User: An arginine ends the target chain, right at the site this antibody Fv is modeled against. The target is a putative zinc-binding protein from an Omnitrophica bacterium.

Target: MPIGNGETLIFTCAGASHVGQAANQAGVQLMHQQDGSLFCLAALTAEIPEKTARTRAAGVLVAIDGCEDHCCRRALERAGFVPSVHVVATDIGILKKPDKPHMGEDVHRIVQKVQAGLHALVR

Starting Fv: VH: QVHLQQSGAELLRPGTSVKMSCKASGYTYTIQVGGWTKQRPGHGLEWIGDILFNSPGTNYNEKFKGKATLTADKSSSTAYMQFSSLTSEDSAIYYCARGYLDKKTGENAEYWGQGTSVTVSS VL: DIILTQDELSNPVTSGESVSISCRSSKSLLSSDGKTKLNWFLQRPGQSPQLLIYLVSKRFSGVSDRFSGSGSGTDFTLEISRVKAEDVGVYYCQQTLENPLTFGGGTKLEIK

The predicted pose of the binder on its target:
């Protein structure tokens, strides 16, 4: 029976681009699969005390960025947090402006990459 | 302190299947990796595979692909391993283990169950 | 697969002495993340394996400071100071750098 605190919190890119939207949808899917709780990056930049405290208490922080700008990671770092797992959609070959966007496939690839990163933390 | 309780000993016929379980209590973290290891007398420790809970991402030792199937149920904190097409070579003690990373201390934590003895009689 | 080789101890150990157990890897265990992926386990008679040391030199919670690990690259050592009766068993090294995860053949510690 699990007890105590050790949450995995997931933060995603807020961008309007294909890769930004794929990053966000991957975070939603990870939450539905119970791999972590999707959490509000904006609350950290707005310095909301309860959200900041919960982030400080978390066991694992996941950052999902759409592109090489690393907006999610940079925002976390400015708030004083280093992500335990960092995935960038463009680093795994997802196009920023695809001719025929297949959002479901791109989301799945990001989810799998995050899961591999979580697995590696216990290695 | 985490405690892993494995299912009881099994006496089985060749060609049958077995599914064994490993339930953890006292866990305080959301990330759980469940691993499985085989030990036969005179043969050290042999890793079978591992699984991240609530994830299709499993890793298998190639030697056990098609033989072992790993599953997990996060809500009950229970990992399962199923062996198919049993032979006398499958007679062994099977250990489960659970691992996580403590973010606050940076320490790895790993606990092992008591083992499940499997005997395949021909 | 990464092969880990452990030597046998030549003689039973006198209680209170120190002992070194070696483990050699067929390739470097240094990961791209800067960590070296080598663990040590003890299996006492009739018991399951238990983690002693992870990442070469880090003691797992509750493990006596009489146990220390060292090494780099391909060569690793577990030191046990002031050996006690409770230290009797088989010591295994394990690599977690690559799948399949592999263990050394084990080093049996006996007290005379």
């Amino acid at each position: 029976m699990p007890i105590g605190n050790g949450e995995t919190l997931i933060f995603t890119c807020a961008g309007a681009s294909h890769v930004g939207q794929a990053a966000n949808q991957a975070g939603v899917q990870l939450m539905h699969q119970q791999d972590g709780s999707l959490f509000c990056l904006a609350a950290l930049t707005a310095e909301i005390p309860e959200k900041t405290a919960r982030t400080r208490a978390a066991g694992v922080l996941v950052a999902i960025d759409g592109c090489e700008d690393h907006c999610c990671r940079r925002a976390l770092e400015r708030a004083g947090f280093v992500p335990s797992v960092h995935v960038v959609a463009t680093d795994i070959g997802i196009l920023k402006k695809p001719d025929k966007p297949h959002m479901g496939e791109d989301v799945h690839r990001i989810v799998q990459k995050v899961q591999a990163g979580l697995h590696a933390l216990v290695r | 302190q985490v405690h892993l309780q494995q299912s009881g000993a099994e006496l089985l016929r060749p060609g049958t299947s077995v599914k064994m379980s490993c339930k953890a209590s006292g866990y305080t973290y959301t990330i759980q990796v469940g691993g499985w290891t085989k030990q036969r007398p005179g043969h050290g420790l042999e890793w079978i595979g591992d699984i991240l809970f609530n994830s299709p991402g499993t890793n298998y030792n190639e030697k056990f692909k098609g033989k072992a199937t790993l599953t997990a149920d996060k809500s009950s904190s229970t990992a399962y391993m199923q062996f198919s097409s049993l032979t006398s070579e499958d007679s062994a003690i099977y250990y489960c283990a659970r691992g996580y990373l403590d973010k606050k201390t940076g320490e790895n934590a790993e606990y092992w169950g008591q083992g499940t003895s499997v005997t395949v009689s021909s | 697969d990464i092969i880990l080789t452990q030597d046998e101890l030549s003689n039973p150990v006198t209680s209170g002495e120190s002992v070194s157990i070696s483990c050699r890897s067929s390739k470097s265990l240094l990961s791209s993340d800067g960590k070296t992926k080598l663990n040590w386990f003890l299996q006492r008679p009739g018991q399951s394996p238990q983690l002693l040391i992870y990442l070469v030199s880090k003691r797992f919670s509750g493990v006596s400071d009489r146990f220390s690990g060292s090494g780099s690259g391909t060569d690793f050592t577990l030191e046990i100071s002031r050996v006690k009766a409770e230290d009797v068993g088989v010591y295994y090294c394990q690599q977690t750098l690559e799948n399949p995860l592999t263990f050394g053949g084990g080093t049996k510690l006996e007290i005379k």

How do they meet?

Model: Every structure here is computed, and every outcome is a prediction from a modeled interface score, not a measurement. HC and LC mark the binder's heavy and light chains, each numbered sequentially.

That arginine, target Arg123, forms a salt bridge with HC Asp50 and hydrogen bonds with LC Asn99 and, through its backbone, LC Lys37. HC Val33, Leu52 and Leu101 lie against the target helix just before it, while HC Ile31 meets target Val60 on a strand.

User: What does HC glycine 99 to methionine do?

Model: It gives a predicted gain and enters the parent sequence. In CDR-H3, glycine only grazes target Val122, whereas methionine packs against it, probably filling space beside that nonpolar side chain.

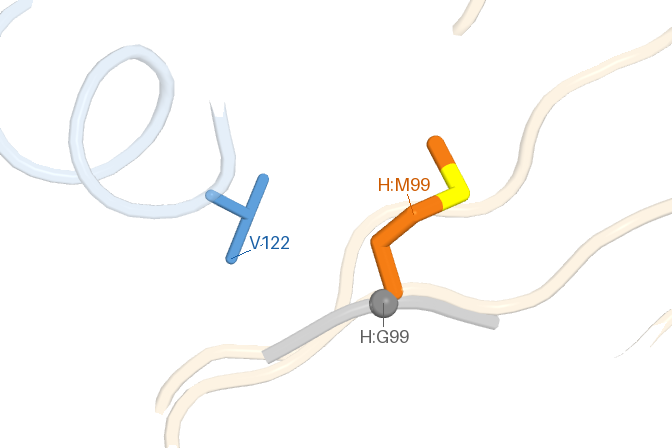
HC glycine 99 to methionine beside target Val122, with the old residue gray, the new one orange and the target blue. Here and below, any dashes link polar atoms that lie close in one sampled model; some don't hold up in repeat predictions, and the text doesn't count them.

User: And HC valine 33 to leucine, in CDR-H1?

Model: The predicted effect is negative, so valine stays. Both residues rest on target His119 and Val122, but with leucine, HC Asp50 loses its packing on target His119, and HC Thr30 on target Glu7. The longer side chain may crowd its neighbors.

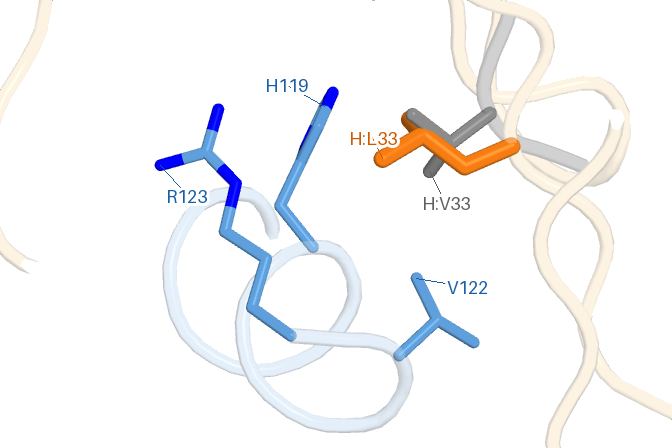
HC valine 33 to leucine, with target His119, Val122 and Arg123.

User: What about HC asparagine 54 to tryptophan?

Model: It is predicted to be tolerated, without a gain, and is not kept. In the parent sequence, this CDR-H2 asparagine only brushes target Gln34 and Asp35. Tryptophan also reaches target Gln33, but all its contacts stay faint.

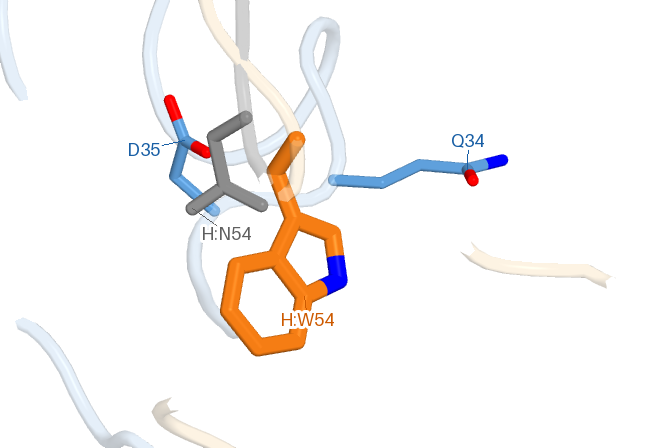
HC asparagine 54 to tryptophan, near target Gln34 and Asp35.

User: How does HC leucine 52 to valine fare?

Model: It is inferior by the score and is dropped. From CDR-H2, leucine spans target Gln115, Leu118 and His119, while valine holds only His119, apparently for lack of reach. HC Ile31 also loses packing on target Val60, as does HC Asp50 on target His119.

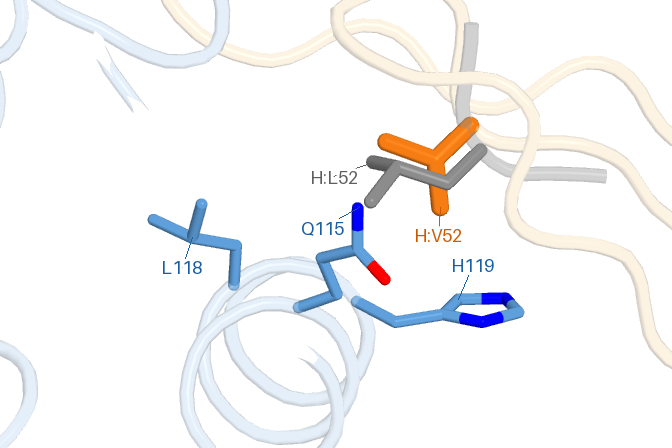
HC leucine 52 to valine, with target Gln115, Leu118 and His119.

User: And HC isoleucine 31 to leucine?

Model: That is a predicted loss, so isoleucine remains. This CDR-H1 residue links target Val60 on the strand with Leu118 on the helix. Leucine gives up the strand to lie on target Leu118, Leu121 and Val122, and HC Thr30 leaves target Glu7. Bridging strand and helix may matter more than covering extra helix.

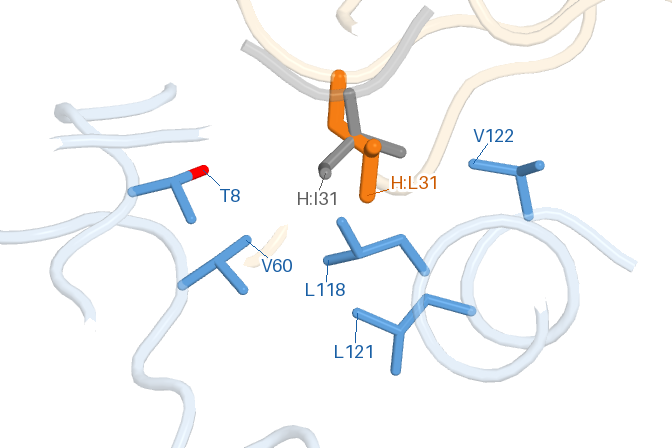
HC isoleucine 31 to leucine, among target Thr8, Val60, Leu118, Leu121 and Val122.

User: What happens with HC tyrosine 100 to leucine?

Model: The predicted effect is neutral, and the parent sequence stands. Either side chain merely skims target Val122, which suggests that this CDR-H3 ring adds little to the interface.

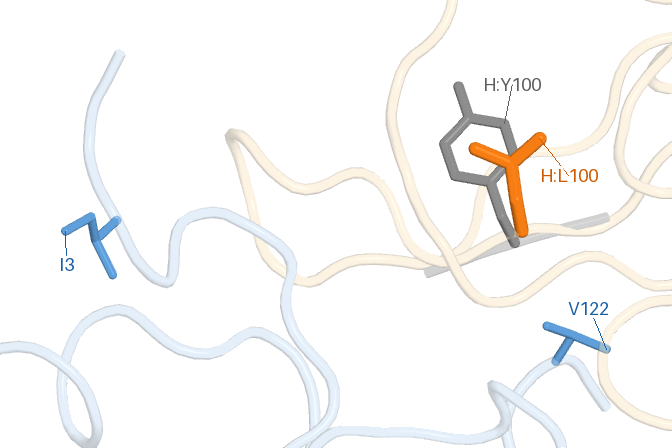
HC tyrosine 100 to leucine, with target Ile3 and Val122.

User: And HC asparagine 54 to histidine?

Model: It is about level by the score and is not adopted. Histidine adds a glancing contact with target Gln33 to those with Gln34 and Asp35. HC Ser55 settles against target Gln115, without evident benefit.

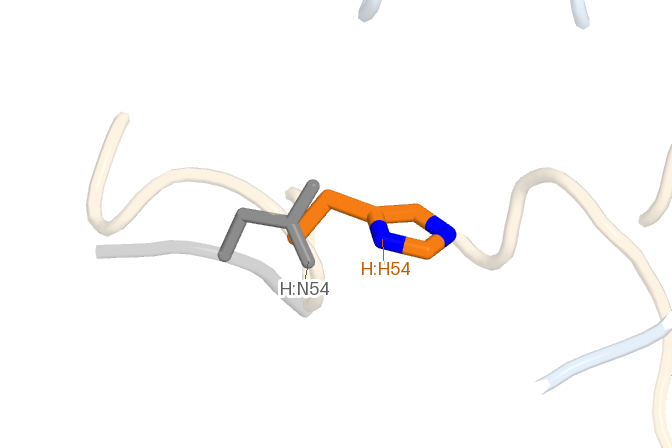
HC asparagine 54 to histidine, with the old binder laid onto the new pose and no target residue near enough to draw.

User: What does LC asparagine 99 to valine do?

Model: It is predicted to destabilize the complex and is discarded. The CDR-L3 asparagine hydrogen-bonds to target Arg123. Valine's side chain cannot, and hardly meets the arginine, which likely explains the loss. HC Thr30 also slips off target Glu7.

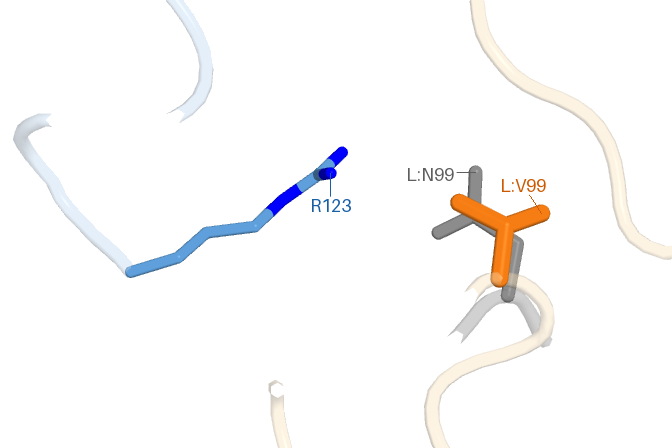
LC asparagine 99 to valine, beside target Arg123.

User: How about HC tyrosine 29 to glycine?

Model: The mutation is predicted to be tolerated, with no real change, and tyrosine stays. This CDR-H1 position loses its contact with target Gly4, and HC Asp50 its packing on target His119. Meanwhile HC Leu101 gains target Val122 and HC Lys103 shifts from target Gly59 to Asn5, so the changes may offset each other.

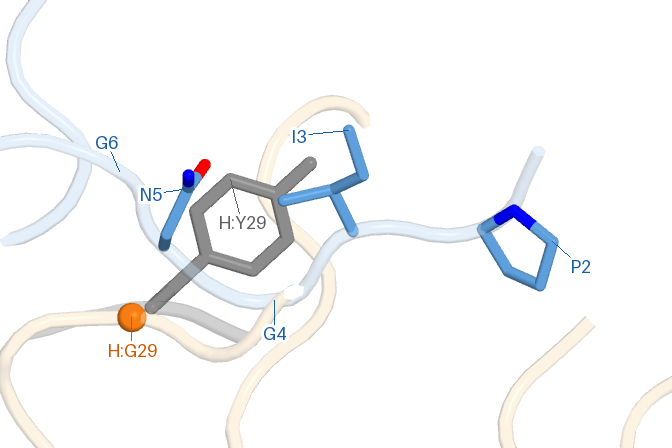
HC tyrosine 29 to glycine, along target Pro2 through Gly6.

User: And HC aspartate 50 to leucine?

Model: It brings a large predicted loss and is rejected. This CDR-H2 aspartate packs and hydrogen-bonds with target His119 while pairing with the charge of target Arg123. Leucine is similar in size but nonpolar, and the variant has no reliable modeled placement.

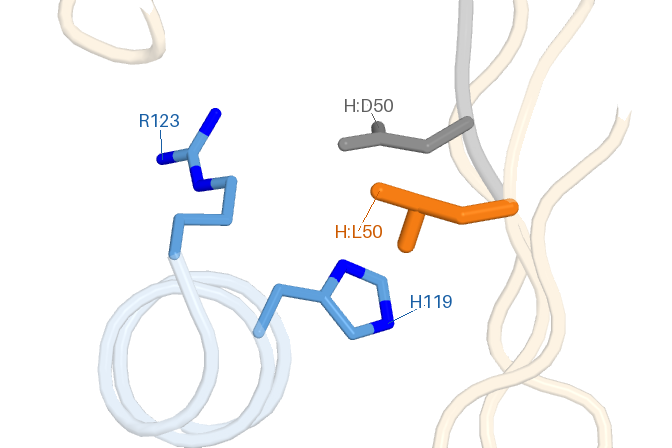
HC aspartate 50 to leucine, with target His119 and Arg123.

User: What about HC aspartate 50 to serine?

Model: Serine is far inferior by the score, so aspartate stays. The binding geometry again becomes uncertain. A short, neutral hydroxyl apparently cannot replace a carboxylate serving both target His119 and Arg123.

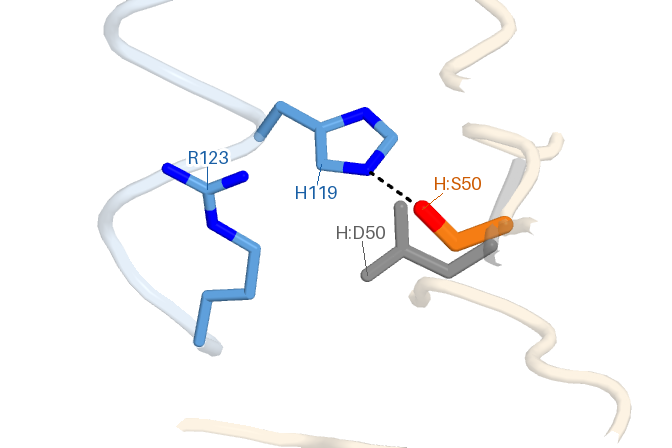
HC aspartate 50 to serine, with target His119 and Arg123.

User: How does the trial of HC tyrosine 100 to histidine go?

Model: There is no predicted gain or loss, and it is not carried forward. Like tyrosine and leucine, histidine only grazes target Val122. HC Lys103 loses its packing on target Gly59 at no apparent cost.

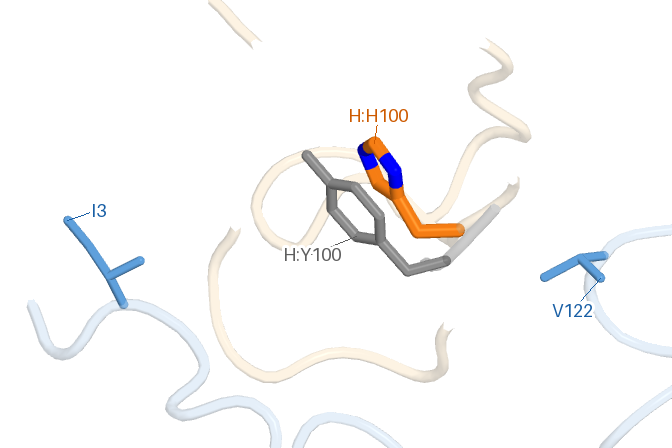
HC tyrosine 100 to histidine, with target Ile3 and Val122.

User: And HC aspartate 50 to phenylalanine?

Model: It is predicted to be severely damaging and is dropped. No dependable pose emerges to replace the bonds to target His119 and Arg123. Aliphatic, polar and aromatic substitutes all fare badly, pointing to the missing carboxylate as the shared cause.

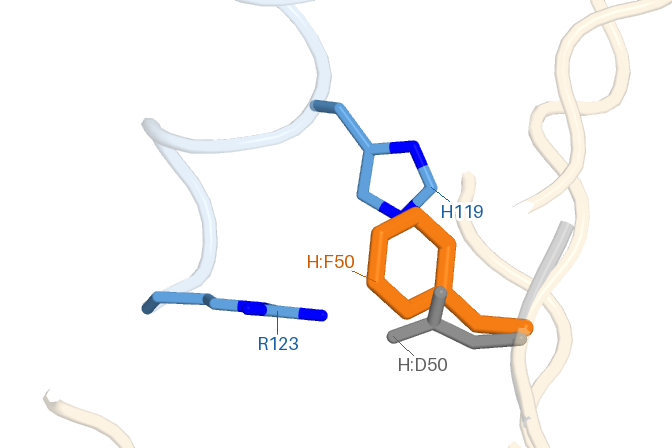
HC aspartate 50 to phenylalanine, laid onto the earlier design's pose, with target His119 and Arg123.

User: What does HC asparagine 108 to glutamate do?

Model: The predicted effect is strongly negative, so asparagine remains. This CDR-H3 residue lightly touches target Leu121, Val122 and Arg123, yet the glutamate variant cannot be placed with confidence. Such faint contacts do not explain the loss, though extra length or charge may fit poorly near the target's terminus.

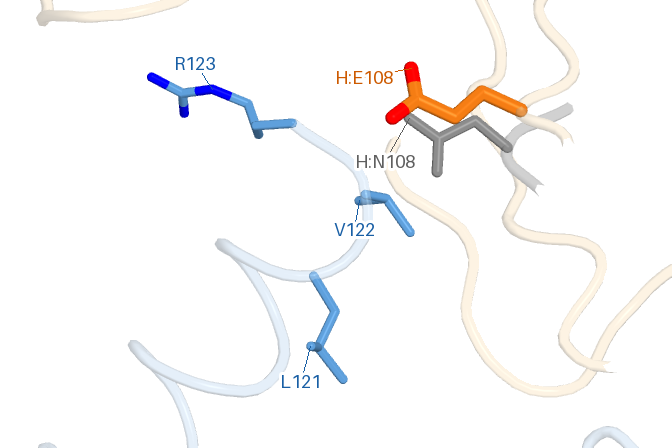
HC asparagine 108 to glutamate, near target Leu121, Val122 and Arg123.

User: And HC leucine 101 to tyrosine?

Model: It is predicted to stabilize the complex and joins HC Met99 in the parent sequence. Tyrosine keeps leucine's contact with target Leu121 and adds Val60, plausibly helping by bridging helix and strand. Nearby in CDR-H3, HC Lys103 gains hydrogen bonds to the backbone of target Ala58 and Gly59. HC Ser55 picks up target Gln115, while HC Thr30 loses target Glu7.

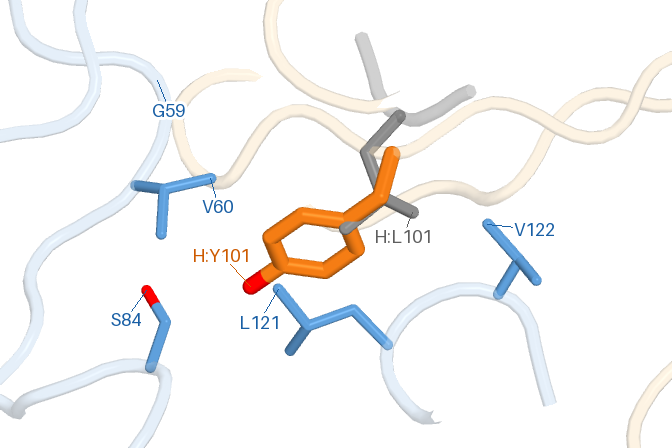
HC leucine 101 to tyrosine, among target Gly59, Val60, Ser84, Leu121 and Val122.

User: What about HC aspartate 102 to threonine?

Model: A large predicted loss follows, and aspartate stays. It brushes target Gly4, Gly6 and Gly59, whereas threonine makes no lasting contact. Packing disappears between HC Thr30 and target Gly59, HC Ser55 and target Gln115, and HC Lys103 and target Ala58, although HC Leu52 gains target Gln115 and Leu118. Aspartate's own contacts seem too light to explain this, so it may help shape CDR-H3.

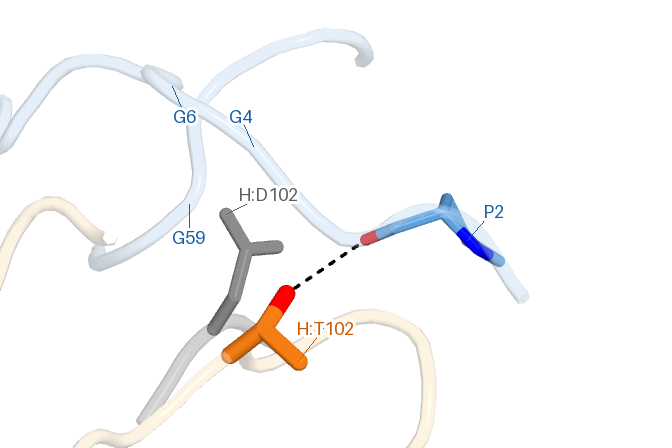
HC aspartate 102 to threonine, near target Pro2, Gly4, Gly6 and Gly59.

User: And HC glycine 57 to histidine?

Model: It is predicted to be advantageous and is kept. Glycine scarcely reaches target His119 from CDR-H2. Histidine lies against target Gln115, Ala116 and His119, hydrogen-bonding to the last through both side chain and backbone, so a polar ring seems to suit this partly polar helix face. HC Leu52 gains target Leu118, HC Asn54 bonds to the backbone of target Gln34, and HC Ser55 trades packing on target Gln115 for a hydrogen bond to target Gln33.

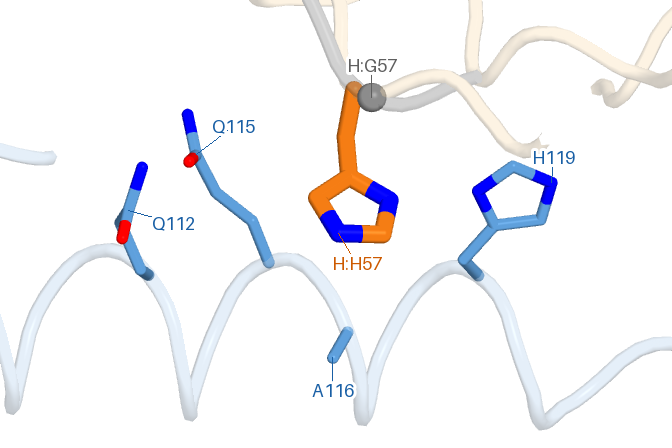
HC glycine 57 to histidine, with target Gln112, Gln115, Ala116 and His119.

User: Which design is best overall?

Model: The one combining HC Met99, Tyr101 and His57. It is far superior to the start by the score, with a confidently modeled interface.

Its sequence: VH: QVHLQQSGAELLRPGTSVKMSCKASGYTYTIQVGGWTKQRPGHGLEWIGDILFNSPHTNYNEKFKGKATLTADKSSSTAYMQFSSLTSEDSAIYYCARMYYDKKTGENAEYWGQGTSVTVSS VL: DIILTQDELSNPVTSGESVSISCRSSKSLLSSDGKTKLNWFLQRPGQSPQLLIYLVSKRFSGVSDRFSGSGSGTDFTLEISRVKAEDVGVYYCQQTLENPLTFGGGTKLEIK

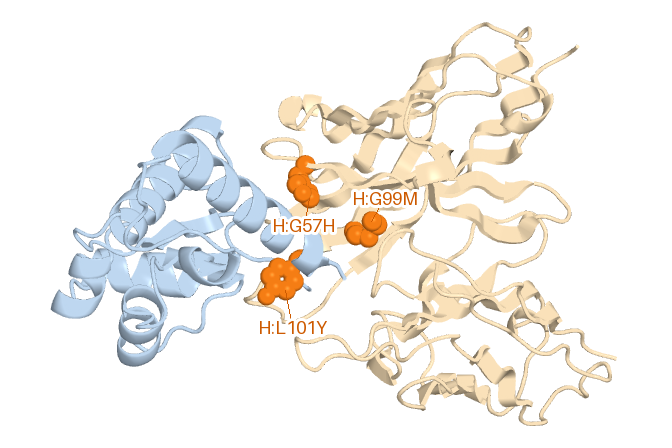
The whole final complex, with the target pale blue, the binder pale orange and the changed side chains as orange spheres.

User: So what does this target want from a binder?

Model: The predictions favor a polar anchor on target His119 and Arg123: a carboxylate at HC Asp50, supported by hydrogen bonds from HC His57 and LC Asn99. Beside it, they favor closely fitted nonpolar packing, with HC Val33, Leu52 and Met99 on the target helix, and HC Ile31 and Tyr101 bridging from it to target Val60.

They disfavor removing the anchor's charge, making LC Asn99 nonpolar, and even conservative swaps at HC Ile31, Val33 or Leu52. HC positions 29, 54 and 100 tolerate the mutations tried, but light contact does not guarantee such freedom: the predictions strongly favor HC Asp102 over threonine and HC Asn108 over glutamate.